Shaping a minibinder against a Streptomyces SUKH-4 immunity protein

The target is a SUKH-4 immunity protein from a Streptomyces toxin-antitoxin system, or possibly one domain of it.

Target sequence: MSDPELLARIAERPELFRYFEWPCDFDVTRLDPVEPGLSLRSGATLVPVAGCGAGGSYFLVDGTAVLYASSEGECALIADSLRAALELMAGVPFWKEYLHLSARGRARPVAEVLAELDEELAELPEFAASGGQSAARALGLGRPDRVALLTGLRDAMARTSPGHLLINADGEPYDEF

The starting binder has 76 residues: MATIKRKRRTLTVEMDGTEYRVHVRRDGSIAVFDKGELVLQAYPKDGVMKVPKEEKVAEKHLRVGEAVLDWLEANA

In silico complex, binder last:
């Protein structure tokens, strides 16, 4: 399934749209970029494919990797492809809770962070619900275990700087998470 | 006017005879549910909360969101 077909299916199926809208904060109908005039130091292309509710954006970088930019001036690569980003979201519905895995200076083991947040998130219906499994099935996605998915997220985020750090219209770089 | 009780990332909100469940994310964003239906999302930006597709959200749900955000700020 191509990237456009994946995005179209999310847009067209209410249950998929709702799942990616919440808990994933991935809205395929929000294509306006977080701000105008964004570029990458690498010169790679940026194509918006979704947004978040606060006005943040998800971009394809050179038509492949996915970069997330928050409305607060932070950005990171989150996956090497749209398919991998959707696999992350399908397997880790509250994936944005893990953006601190990029912790500058010291990385925490993924399994420790997962166990900690499992305890905090366990009461949430979406944490235990089948929404992610249903999304993966509907989109033909793989279901790697959560440690593998979050390790992939951390590794992608580590590749953000310097080449994929967003630069605003004034030449100022975004921060990493 | 609103009764709000918190357990970790969940708020139970009673307002105008309706009980809502509210999720709070690490970034401060919230989602409001009425009997399992997502009726509102709100996101912090520049000291205010932004509502996606605000024109499609019922006024009563906007008021719930405001009450929750006020409560969160007061109990930070």

The target site is largely acidic, with E21, E97, E120 and E123 on helices and D25 and E126 in loops. Target W22, F94 and L124 offer nonpolar surface, and G53 and A54 form a stretch with little side-chain bulk. The binder meets the site with its strands and their connecting loops. All the structures and binding outcomes here are computed, and none has been measured.

The first mutant combines R25D and Y43Q. Binder R25, on strand 3, forms a salt bridge with target D25 and lies against W22, while binder Y43, on strand 5, hydrogen bonds to that same aspartate. The mutant is predicted to bind much more weakly, with no reliable bound structure. An acid facing target D25 probably repels it, though losing the tyrosine could also matter.

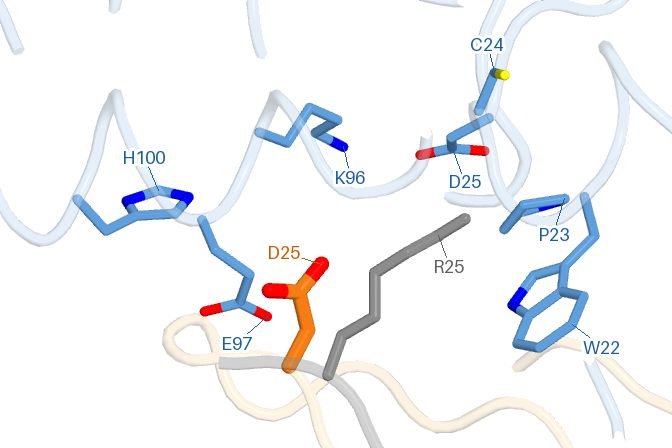
R25D near target W22, D25 and K96, with the old side chain gray, the new one orange and target residues blue. In every panel, a dashed line is a polar contact in that particular model; the discussion ignores those that don't recur across predictions.

R9K and P52L alter two binder loops. R9 pairs with target E97 and E120, and P52 rests on target G53. Predicted binding weakens sharply, and the binder's placement becomes uncertain. Lysine keeps the charge but may bridge two acids less well than arginine's forked tip, or leucine may crowd the target.

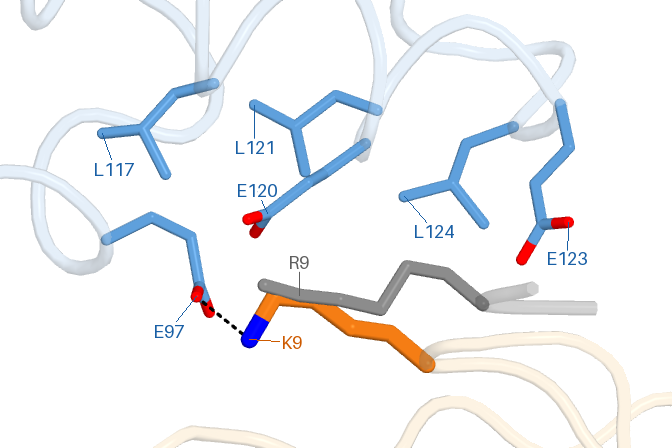
R9K with target E97, E120 and E123.

L38Q changes a strand 5 leucine that only grazes target E21 and W22. It is predicted to weaken binding greatly, leaving no dependable model of the complex. Such light contacts hardly explain the loss, although a nonpolar side chain may help support this part of the binder's sheet.

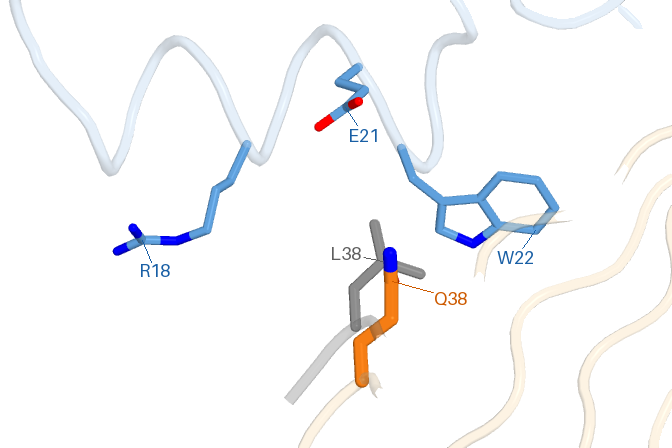
L38Q beside target R18, E21 and W22.

F33Y adds a hydroxyl to the strand 4 ring that lies against target W22. This mutant is predicted to bind far more weakly and finds no convincing position on the target. Perhaps the hydroxyl lacks room, or would be buried without a hydrogen-bond partner.

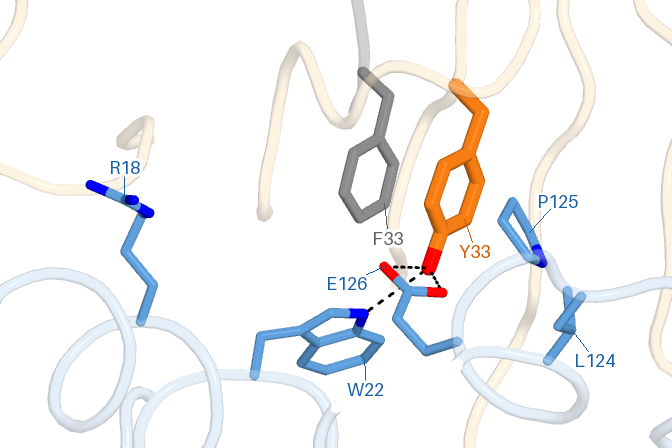
F33Y with target W22, L124 and E126.

K7I and I30E come next. Binder K7, on strand 1, leans on target E123, and binder I30, on strand 4, brushes target W22. The pair is predicted to weaken binding severely, and the bound arrangement is unresolved. Both mutations make the binder more negative, which plausibly suits an acidic site poorly. The starting design is still the current lead.

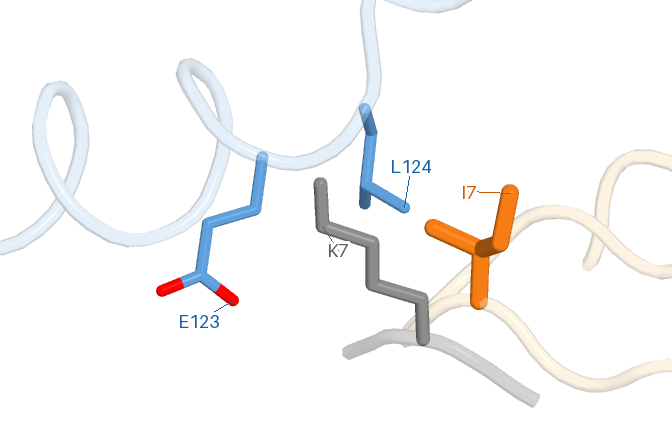
K7I near target E123 and L124.

P44L replaces a strand 5 proline that skims target E72, and V48E replaces a strand 6 valine with no lasting target contact. The mutant is predicted to bind much more tightly and becomes the current lead. Neither new residue holds onto the target, but binder S29, L38 and Q41 now settle against target A54, E21 and G53, respectively. The benefit looks indirect. Removing a proline can make a strand more regular, though the two mutations' effects cannot be separated.

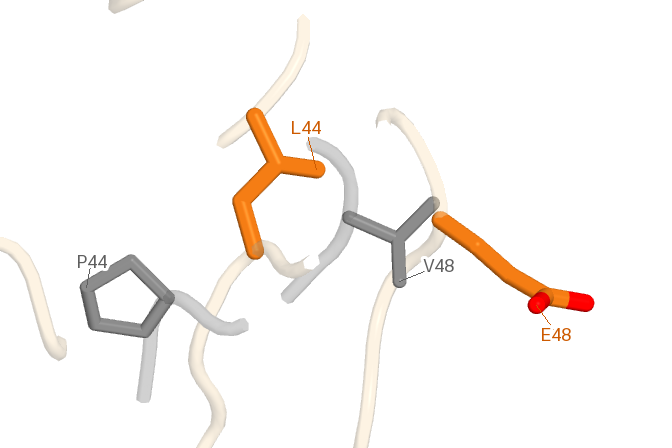
P44L and V48E on the binder, with no target residue near enough to draw.

T10V swaps a hydroxyl for a methyl on strand 2, where the current lead's threonine makes only glancing contact with target E123 and L124. It is predicted to strengthen binding and is carried forward. The valine nestles against target E123, L124 and F127, suggesting that this partly greasy patch prefers a nonpolar side chain of the same shape.

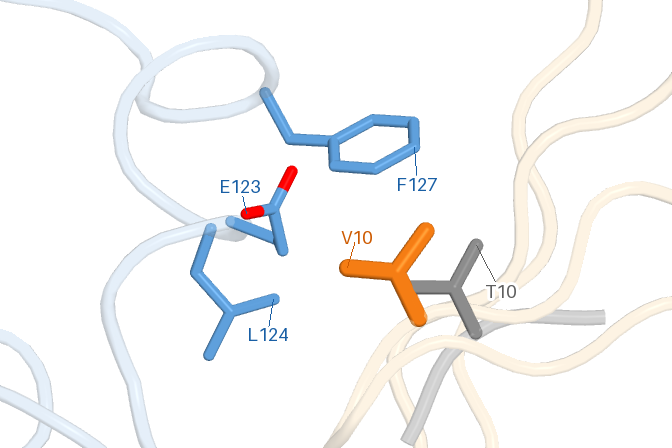
T10V with target E123, L124 and F127.

R9H changes the loop arginine that bridges target E97 and E120. The result is predicted to bind much more weakly. Histidine hydrogen bonds to target E120, but both salt bridges from this position vanish, and neighboring binder R8 loses its own to target E123. A shorter, mostly neutral side chain seems a poor substitute among these acids.

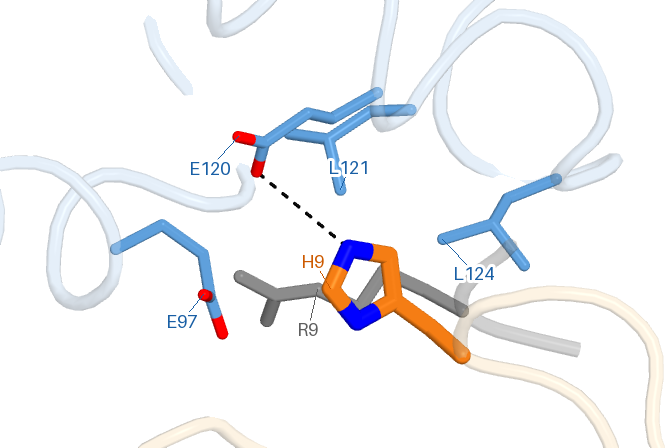
R9H near target E97, E120 and L124.

L38I and Q41A both lie on strand 5, where the leucine now contacts target E21 and the glutamine target G53. Together they are predicted to weaken binding greatly. Isoleucine meets target W22 instead, and alanine makes no stable contact. Either the altered branching or the lost reach could be responsible.

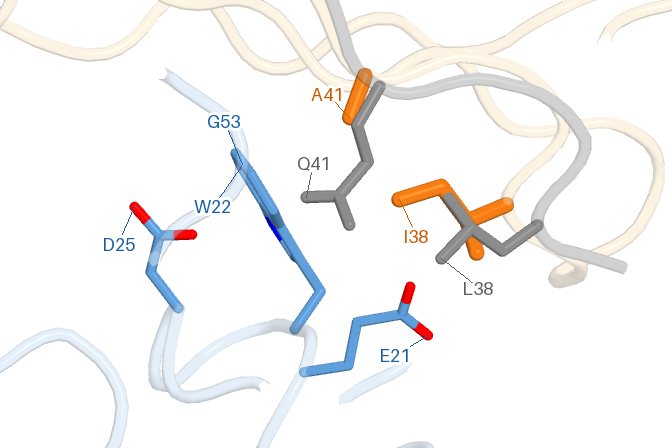
L38I and Q41A with target E21, W22 and G53.

Another mutant pairs V24Y with R26N. Binder V24, on strand 3, has no persistent target contact, while loop residue R26 lies along target E97 and H100 and hydrogen bonds to E97 through its own backbone. Binding is predicted to be far weaker. Asparagine keeps the backbone bond and adds another to E97 but leaves H100, and tyrosine stays off the target. Reduced packing may be the cost, or the bulky ring may disturb the binder's fold.

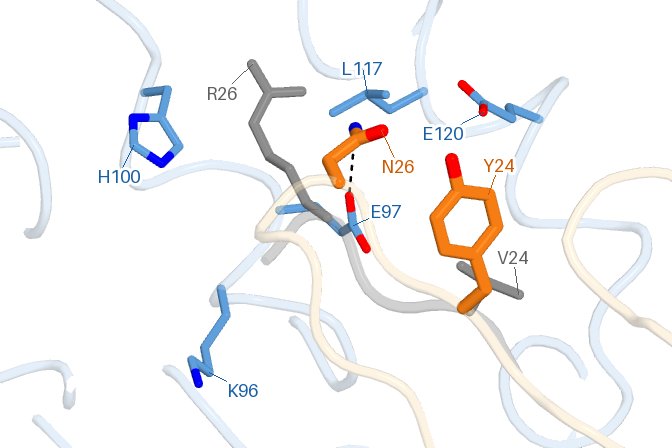
R26N and V24Y, shown with target K96, E97 and H100.

R9Y and R26H replace two loop arginines, the first paired with target E97 and E120 and the second lying against E97 and H100. This mutant is predicted to bind much more weakly. Histidine retains both partners, whereas tyrosine merely rests on target E120. As with R9H, the missing salt bridges are a likely cause, though the second mutation may contribute.

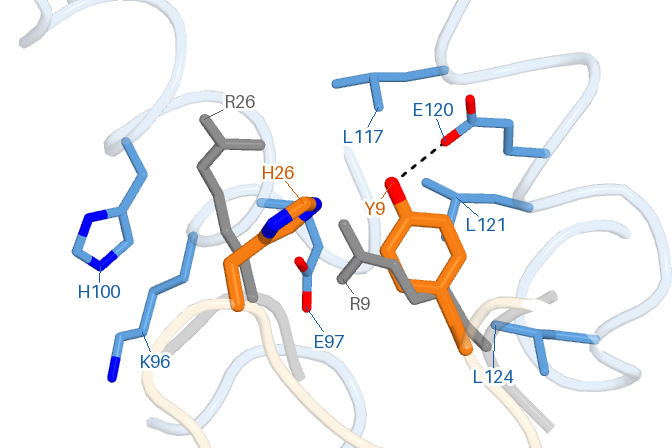
R26H and R9Y with target E97, H100 and E120.

R26L changes the arginine beside target E97 and H100, and A42L enlarges a strand 5 residue that scarcely reaches target G53. Predicted binding is about the same, so the current lead stays. Binder L26 keeps the backbone bond and the packing and also reaches target L101, while binder L42 remains marginal. Unless the mutations offset each other, packing may matter more than charge at position 26.

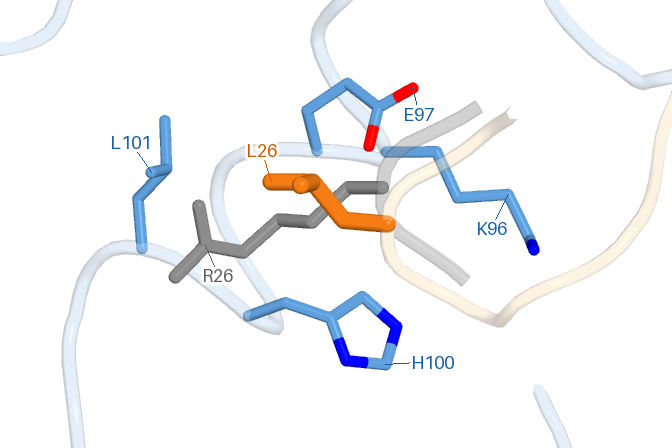
R26L beside target E97, H100 and L101.

H23Y comes with P52G. Binder H23, on strand 3, hydrogen bonds to target W22 and sits among W22, F94 and L124, while binder P52 touches target R30 and G53. The mutant is predicted to bind more weakly. Tyrosine preserves the packing without the hydrogen bond, and glycine loses hold of the target. Either loss, or a floppier loop, could account for this.

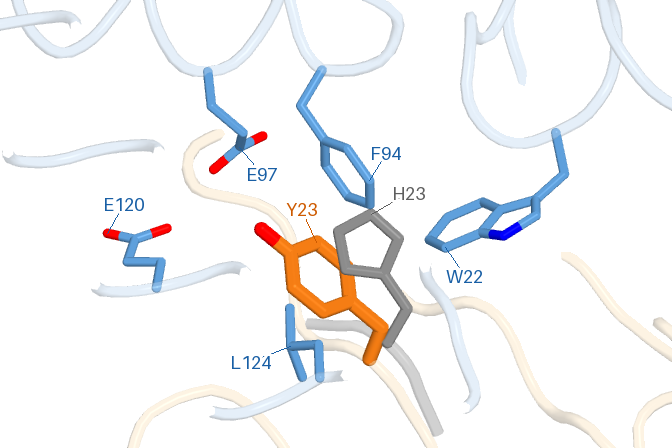
H23Y with target W22, F94 and L124.

P52V replaces that proline against target R30 and G53, and L69F changes a binder helix residue with no regular target contact. The pair is predicted to strengthen binding, and both join the current lead. Valine keeps the proline's partners, and phenylalanine stays off the interface. Elsewhere, binder R21 reaches target E126, and binder R26 gains a salt bridge to target E97. A subtle adjustment of the loop or core is plausible, but neither mutation can take sole credit.

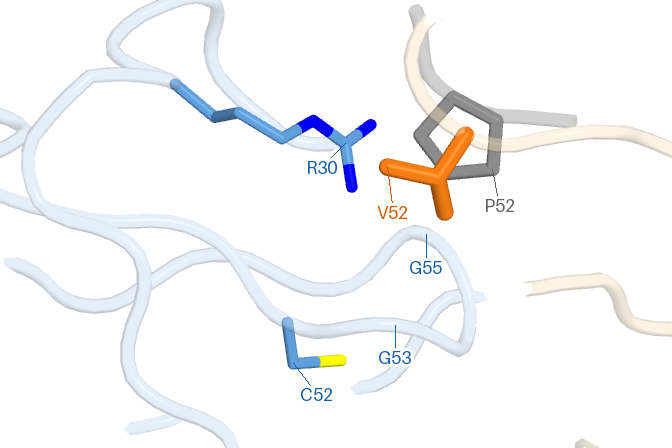
P52V near target R30 and G53.

L38Q is now tried in this background, where the leucine sits against target E21. It is predicted to weaken binding drastically, and no trustworthy complex emerges. Seeing this in two backgrounds suggests that the position needs leucine's nonpolar bulk.

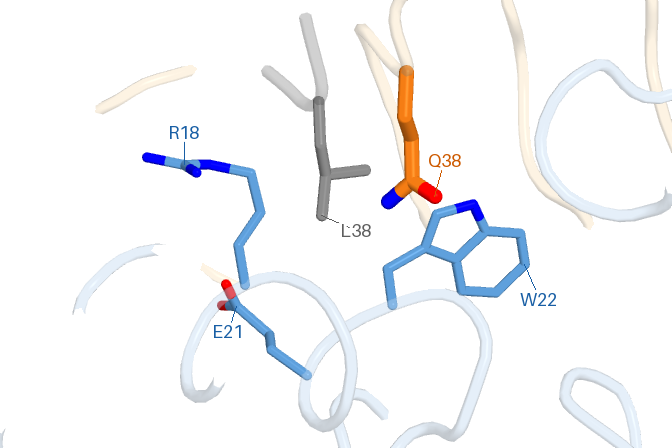
L38Q with target R18, E21 and W22.

R25K changes the strand 3 arginine that both lies against target D25 and forms a salt bridge with it. The mutant is predicted to bind more weakly. Lysine keeps the bridge but loses the packing, and binder R8 and R26 lose salt bridges too. Arginine's broad, flat end apparently supplies something beyond charge.

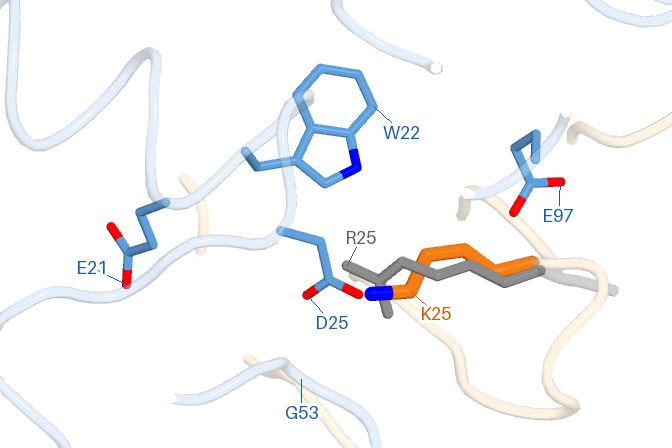
R25K near target W22, D25 and E97.

The best design overall carries T10V, P44L, V48E, P52V and L69F. It is predicted to bind much more tightly than the start, with a confidently modelled interface.

Final sequence: MATIKRKRRVLTVEMDGTEYRVHVRRDGSIAVFDKGELVLQAYLKDGEMKVVKEEKVAEKHLRVGEAVFDWLEANA

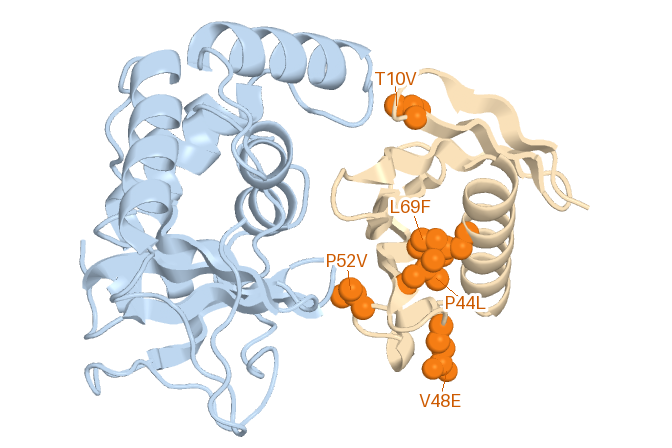
The final complex, with the target pale blue, the binder pale orange and side chains that differ from the start as orange spheres.

For this target, the predictions favor a binder that combines arginines near the acids with closely fitted nonpolar residues. They favor arginine at binder position 25, facing target D25, and at position 9, although its salt bridges appear in earlier leads and not in the final model. There, binder R8, R21 and R26 pair with target glutamates, and position 26 may also accept leucine. The preferred packing comes from binder V10 on target L124, H23 on target F94 and L124, F33 on target W22 and L38 on target E21. Binder Q41, Y43 and V52 cover the target's G53 to G55 stretch.

P44L with V48E, and P52V with L69F, are supported only as pairs. The predictions argue against adding polar groups at binder positions 33 and 38 or replacing the arginines at 9 and 25. With less certainty, since these mutations came with others, they also discourage acids at 25 and 30 and very small residues at 41 and 52.